The target was a DUF3622 domain-containing protein from Alteromonadales.

Target sequence: MAQEKKFDYKVIQDGEKWHAEITRRVSARKTSVSKRKKGFESQEAAQQWGKEQLEVFLQNLQERNKRKADKRVVRNELEAKAAEKEEEYKAKRLAARLAAEEDQEQDEE

Starting nanobody, numbered sequentially along the chain: QVQLQESGGGLVQAGGSLTLSCAVSGLTFSEYSMGWFRQAPGKEREFVAAITAYGDDTYYTDSVKGRFTISRDNAKNTVFLQMNSLKPEDTAVYYCAADRLSIDGDISDEENYDYWGQGTQVTVSS

Co-folded model of the target and the binder:
């Protein structure tokens, strides 16, 4: 996948201090900031925070995506059961209509 | 305990304006993207507008572009929706919501929002 680094971190110097950001690519030319922390005394501290928090962020995203997928499975199952019941109802009504038509023909004879 | 409380709803004539507010407590407000959704009677809840955690990016559904403006004040822990040129079809209960991941690519999907307010009624008469 050409865009596997959709989320990343970067470190930015701000005077004598540093800050770190978790970023998201919005388009080929635009990124947005999902999380930021300022006031690190060193580049290394900011980098460590960025690496760790990106992993936490991605884990939280995976958990959100699983919750959404689980809800979709339940919804699809309910829809499938509703469709099955509708087919059963239609078949039952057809059979009853055909049985009534056979009884009517028999009585006419 | 996270609480989102909408206010500013009411009855307004078509062409009028309202400002909705949503006061947020129990979270670090500056770290959340905020969204407004609405639900008209008999319809599914729909996305209206969103603003990212840092206030530089805003998103709107097509039917409100140019009429509605979302904004936030991190010092007051409040997100706003300025609604101008209101139409009867804007009549709905309006909900604010908070997204802790601030993923603007999915910002219109209500299932990405972790916390929700109770809603405020907006009624636009013709």
């Amino acid at each position: 996948m050409a865009q596997e680094k959709k989320f990343d971190y970067k470190v930015i110097q701000d005077g004598e201090k540093w800050h770190a950001e978790i970023t998201r690519r919005v388009s080929a030319r635009k990124t947005s900031v999902s999380k930021r922390k300022k006031g690190f005394e060193s580049q290394e501290a900011a980098q460590q925070w960025g690496k760790e928090q990106l992993e936490v962020f991605l884990q939280n995203l995976q958990e959100r995506n699983k919750r959404k997928a689980d809800k979709r499975v339940v919804r699809n199952e309910l829809e499938a059961k509703a469709a099955e019941k509708e087919e059963e109802y239609k078949a039952k009504r057809l059979a009853a209509r055909l049985a009534a038509e056979e009884d009517q023909e028999q009585d006419e004879e | 305990q996270v609480q989102l409380q909408e206010s500013g709803g009411g009855l307004v004539q078509a062409g009028g304006s309202l400002t909705l507010s949503c006061a947020v407590s129990g979270l670090t407000f500056s770290e959340y993207s905020m969204g407004w959704f609405r639900q008209a009677p008999g319809k599914e809840r729909e996305f209206v507008a969103a603003i990212t955690a840092y206030g530089d990016d805003t998103y709107y559904t097509d039917s409100v572009k140019g009429r509605f403006t979302i904004s936030r004040d991190n010092a007051k822990n409040t997100v706003f929706l300025q609604m101008n040129s209101l139409k009867p079809e804007d009549t709905a209960v309006y909900y604010c919501a908070a997204d802790r991941l601030s993923i603007d690519g999915d910002i219109s999907d209500e299932e990405n929002y972790d916390y929700w307010g109770q809603g405020t009624q907006v009624t636009v008469s013709s």

All structures and binding outcomes here were predicted by computer rather than measured.

The first variant carried I103S in the binder's CDR3, where isoleucine lay against target F7, R24, F57 and L61. Basically, I103S pushed predicted binding downward relative to the parent, the best design so far. No reliable pose emerged, but a small polar serine probably left this largely hydrophobic patch poorly covered.

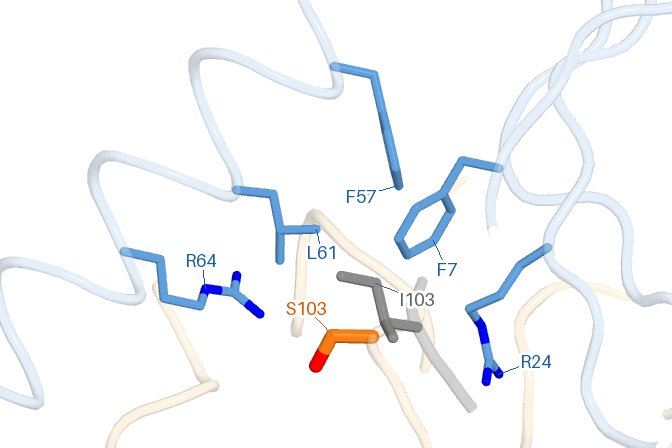
I103S near target F7, R24, F57 and L61, with the old side chain gray, the new one orange and target residues blue. Dashes in these pictures mark polar contacts in a single prediction; the text counts only contacts that most of the models share.

I103Y/N112W changed the same isoleucine along with a CDR3 asparagine that hydrogen-bonded to target R64 and K68. All told, this variant was predicted to bind much more weakly. Its placement was uncertain. Either large ring might have crowded the interface.

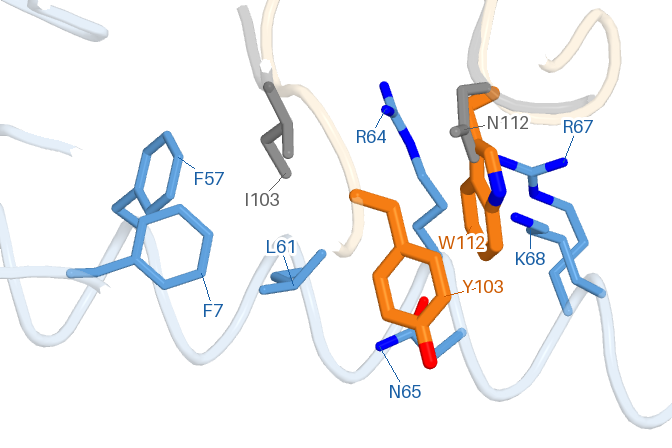
I103Y/N112W laid onto the parent's pose, near target F7, F57, R64 and K68.

L101F replaced a CDR3 leucine resting on F57, N60, L61 and R64 of a target helix. Predicted binding after L101F deteriorated. The model could not settle on a pose; perhaps the rigid ring suited the helix surface less well than branched leucine.

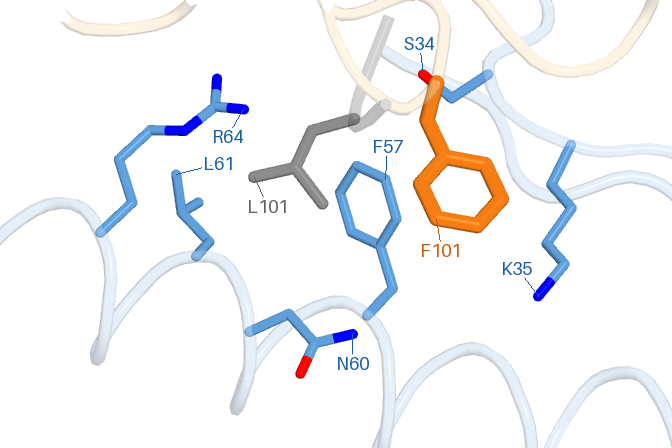
L101F laid onto the parent's pose, near target F57, N60, L61 and R64.

I103V/N112G shortened the binder side chains facing the target's hydrophobic patch and its R64 and K68. The pair pushed predicted binding sharply downward, leaving no dependable structure. Reduced hydrophobic coverage, lost hydrogen bonding or glycine's flexibility could each have contributed.

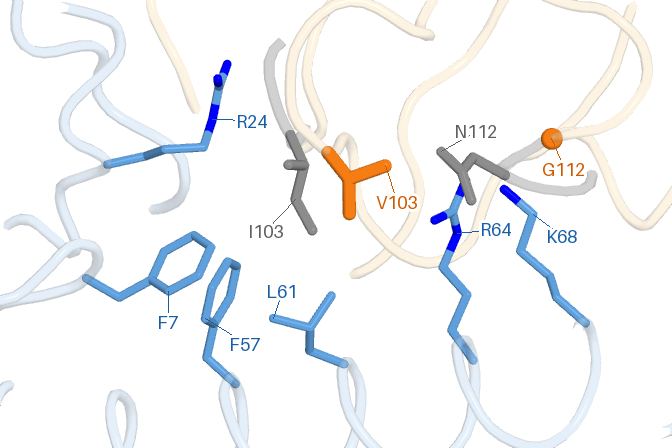
I103V/N112G near target F7, F57, L61, R64 and K68.

R100H/L101V/E111Q altered the helix-facing leucine, an arginine touching target N60 and a glutamate contacting target R67 and K68. Overall, this variant was expected to bind far more weakly, and its orientation was unresolved. Valine's shorter reach and the loss of an acid beside basic target residues were both plausible causes.

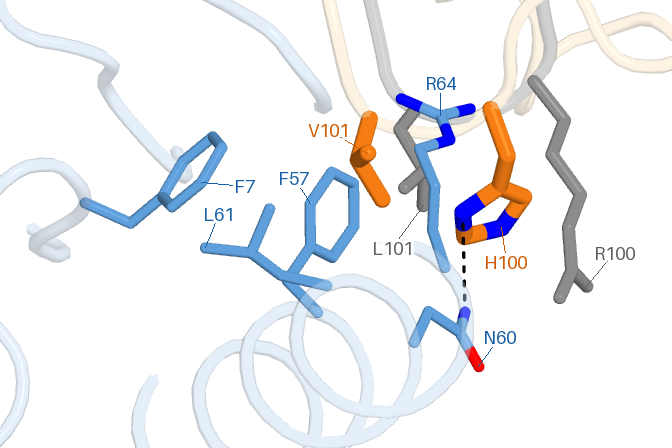
R100H and L101V near target F57, N60, L61 and R64.

D104Y replaced a CDR3 aspartate that formed a salt bridge with target R24 and a hydrogen bond with target S32. Modelled binding improved, and the variant became the parent. Tyrosine lay against target V26, K30 and S32, with a backbone hydrogen bond to target R24. Binder D114 gained a salt bridge to target R67, while binder S102 lost its packing against target S34. Broader coverage of the target's strands apparently outweighed the lost charge pair in this background.

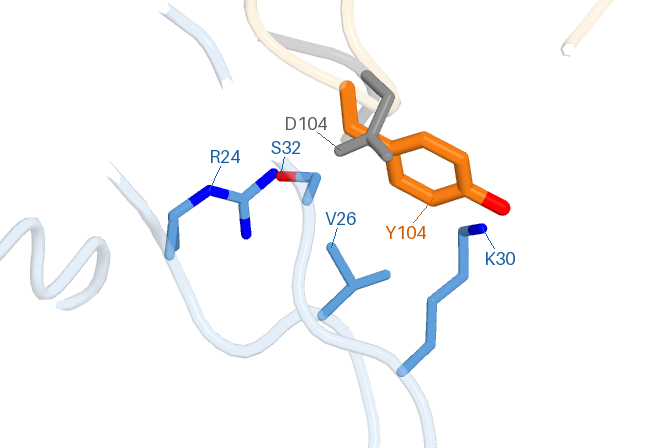
D104Y near target R24, V26, K30 and S32.

Y54E/Y104S exchanged that new tyrosine and another in CDR2, which lay along target V33 through R36 and hydrogen-bonded to the latter's backbone. In essence, the substitutions drove predicted binding steeply downward. No trustworthy pose remained. Putting polar groups in place of both rings may have sacrificed too much packing.

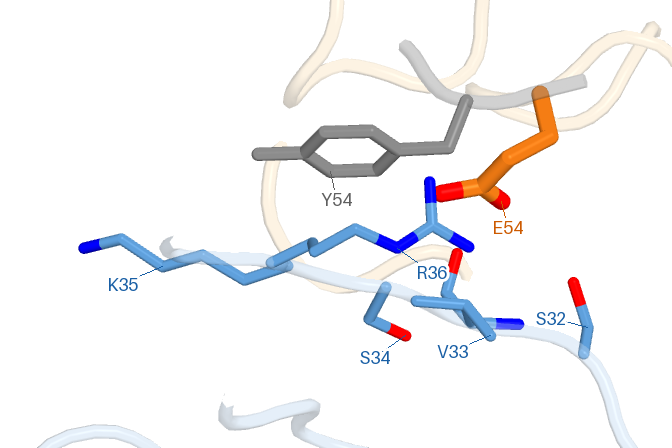
Y54E near target V33, S34, K35 and R36.

S102G/I103T/D114V changed a serine with a backbone hydrogen bond to target S34, the isoleucine on the hydrophobic patch, and an aspartate paired with target R64 and R67. All told, the variant was predicted to bind much more weakly, with no clear docking arrangement. A looser loop, a more polar position 103 and lost salt bridges were all possible explanations.

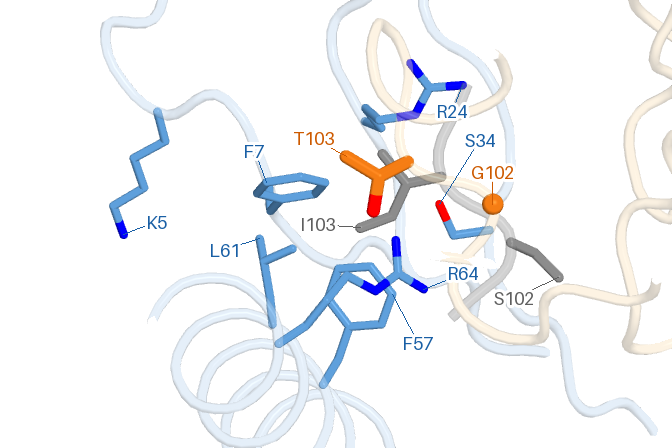
S102G and I103T near target F7, S34, F57 and L61.

Y54V changed only the CDR2 tyrosine lying along target V33 through R36. Predicted binding improved, and valine was carried forward. It kept contact with target V33, K35 and R36, while binder E31 in CDR1 gained a salt bridge to target K35 and binder R100 touched target N60. Binder E111 lost contact with target K71. A compact hydrophobic side chain may have let neighboring loops settle more favorably.

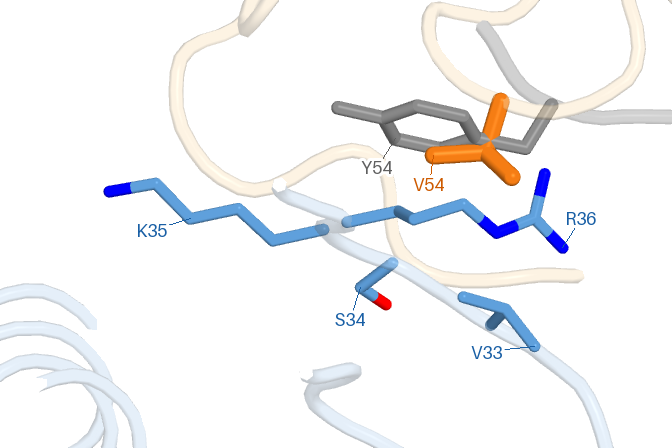
Y54V near target V33, S34, K35 and R36.

S102Q/D114Q placed glutamines at the serine bonded to target S34 and the aspartate paired with target R64 and R67. This pushed computed binding far downward and left the pose in doubt. Glutamine might have been too long at 102, and it could not form salt bridges at 114.

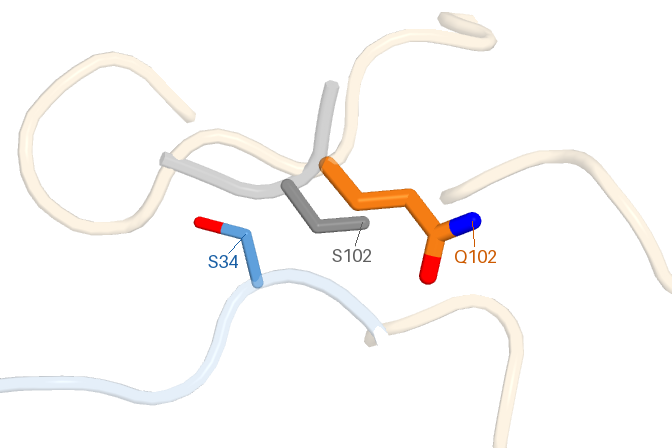
S102Q near target S34.

L101D/Y104S replaced the leucine on the target helix and the tyrosine on the target strands. On the whole, this variant was expected to bind far more weakly. No convincing complex was obtained. Burying a charge beside target F57 and L61 would probably be costly, although the serine's share could not be separated.

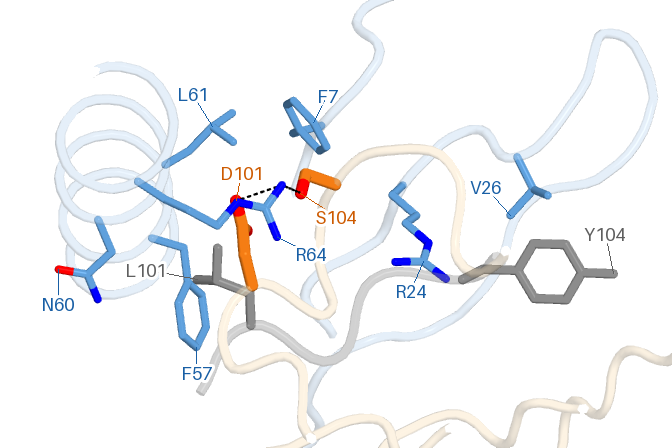
L101D/Y104S near target R24, V26, F57 and L61.

D109E lengthened a CDR3 acid paired with target K68. Predicted binding remained comparable, so the parent was retained. Glutamate made the same salt bridge, suggesting that the flexible lysine could accommodate either length.

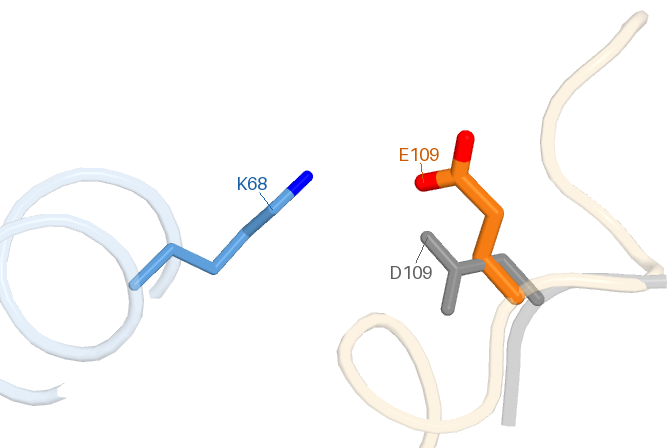
D109E near target K68.

L101F was then tested in the parent carrying V54 and Y104, whose leucine still touched target F57, N60, L61 and R64. Basically, it pushed predicted binding strongly downward. The pose was again unreliable, and the ring's shape remained the likely difficulty.

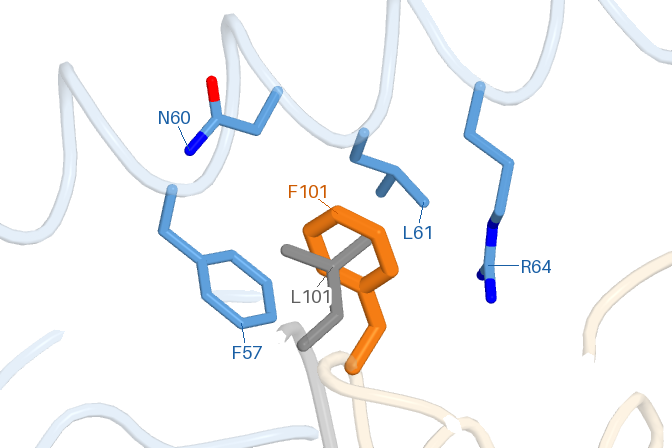
L101F near target F57, N60, L61 and R64.

D56G/D106E/S108T changed a CDR2 residue and two CDR3 residues, none in steady contact with the target. All told, the variant was predicted to bind more strongly, and it became the parent. Binder E106 reached target K5 in a salt bridge, while G56 and T108 still made no lasting contact. Binder L101 gained a backbone hydrogen bond to target S34, and binder E31 lost packing against target K35. Glutamate's extra reach may have helped, but its effect was not isolated.

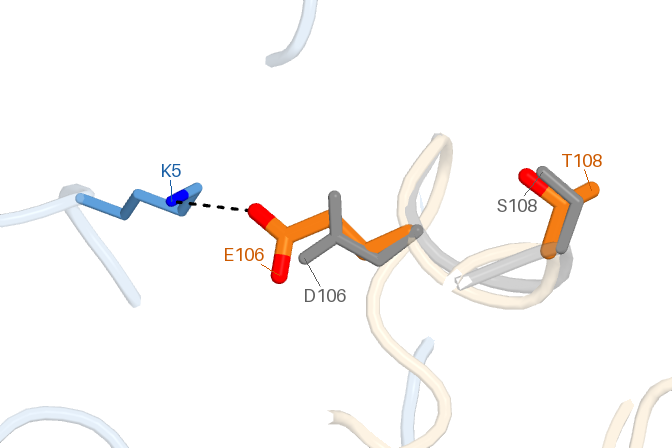
D106E and S108T near target K5.

R100W/I107L replaced an arginine that touched and hydrogen-bonded to target N60, and an isoleucine without steady target contact. Modelled binding improved, and both substitutions were kept. Tryptophan spanned target K35, Q53, F57 and N60, with a backbone hydrogen bond to that lysine; binder L107 made no persistent contact. Binder E31 also gained a backbone hydrogen bond with target K35. Target R64 acquired a salt bridge to binder E106 but lost those to binder D99 and D114, along with a backbone hydrogen bond to binder N112. A broad, uncharged ring plausibly suited this basic surface between strand and helix, though the leucine may have contributed indirectly.

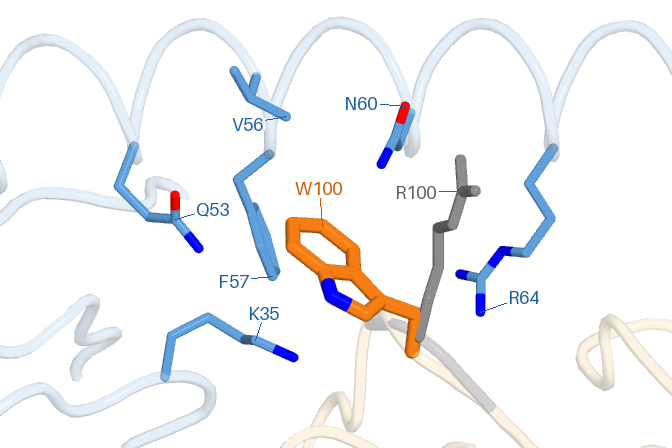
R100W near target K35, Q53, F57 and N60.

V54Y/L101F enlarged the valine against target V33, K35 and R36 and the leucine on the target helix. Together they pushed predicted binding sharply downward. Both rings kept the earlier contacts, and binder Y54 added target S34. Binder S102 and I103 gained packing, but binder W100 lost target Q53 and binder E111 lost its backbone hydrogen bond to target R67. The extra bulk may have shifted the loops unfavorably.

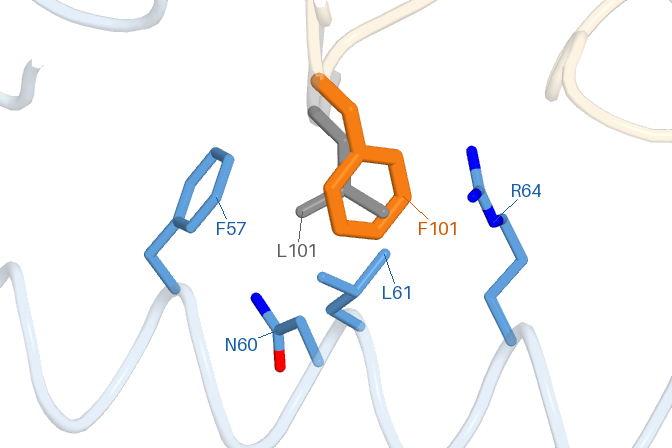
L101F near target F57, N60, L61 and R64.

L101F alone changed the same parent's leucine, which lay on the helix and made a backbone hydrogen bond to target S34. This variant was predicted to bind more weakly. Phenylalanine preserved those contacts and binder S102 gained packing against target S34, but binder W100 again lost target Q53, hinting at crowding between the neighboring rings. The milder decline suggested that V54Y had added to the preceding loss.

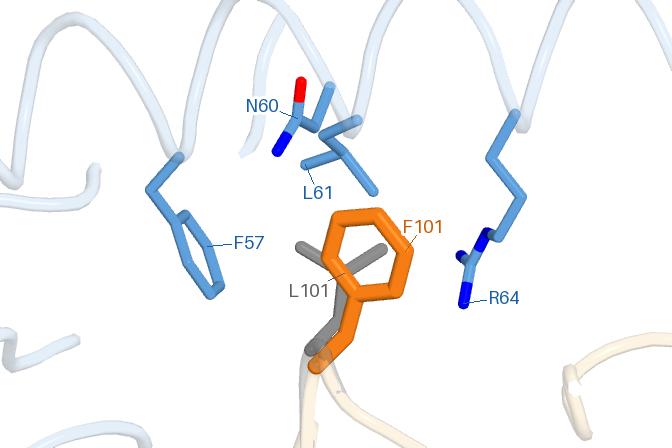
L101F near target F57, N60, L61 and R64.

Y104D restored aspartate where tyrosine covered target V26, K30 and S32. Predicted binding remained comparable, and the parent was retained. Aspartate kept the backbone hydrogen bond to target R24, touched target S32 and formed a salt bridge with target K30. That charge pair may have offset the lost packing, so tyrosine's earlier advantage seemed to depend on the surrounding sequence.

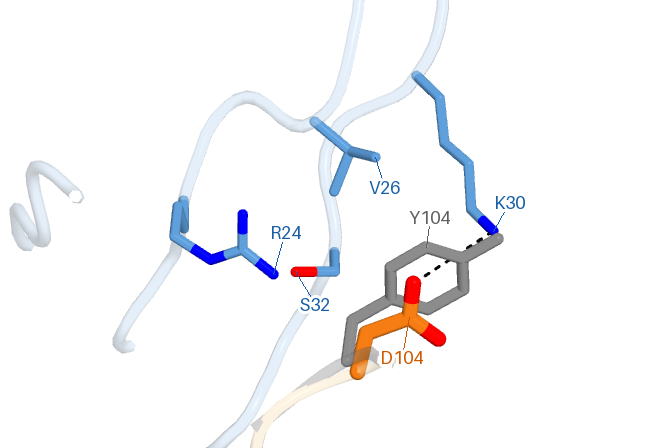
Y104D near target R24, V26, K30 and S32.

The best design overall combined Y54V/D56G/R100W/D104Y/D106E/I107L/S108T. It had a confidently modelled interface and was predicted to bind far better than the starting nanobody.

Final sequence: QVQLQESGGGLVQAGGSLTLSCAVSGLTFSEYSMGWFRQAPGKEREFVAAITAVGGDTYYTDSVKGRFTISRDNAKNTVFLQMNSLKPEDTAVYYCAADWLSIYGELTDEENYDYWGQGTQVTVSS

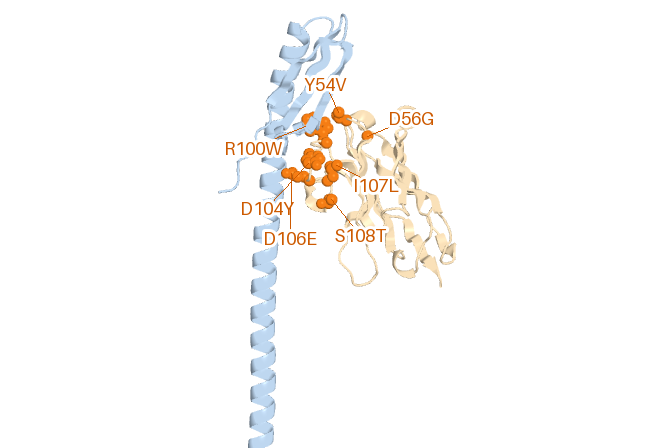
The final complex, with the target pale blue, the binder pale orange and side chains that differ from the start as orange spheres.

For this target, the predictions favored a closely fitted hydrophobic center in CDR3: leucine at 101 against target F57 and L61, isoleucine at 103 against target F7 and F57, and probably tryptophan at 100 between target K35 and the helix. Compact valine was preferred at CDR2 position 54, and either tyrosine or aspartate served at 104 in the final background. Around this center, binder acids at 106, 109 and 111 met target K5, R64, K68 and R75, with either acid tolerated at 109. The predictions argued most directly against phenylalanine at 101, serine at 103 and tyrosine at 54. Replacing binder S102, N112 or D114 also accompanied large predicted losses, but only in combinations, so the case for preserving each was less certain.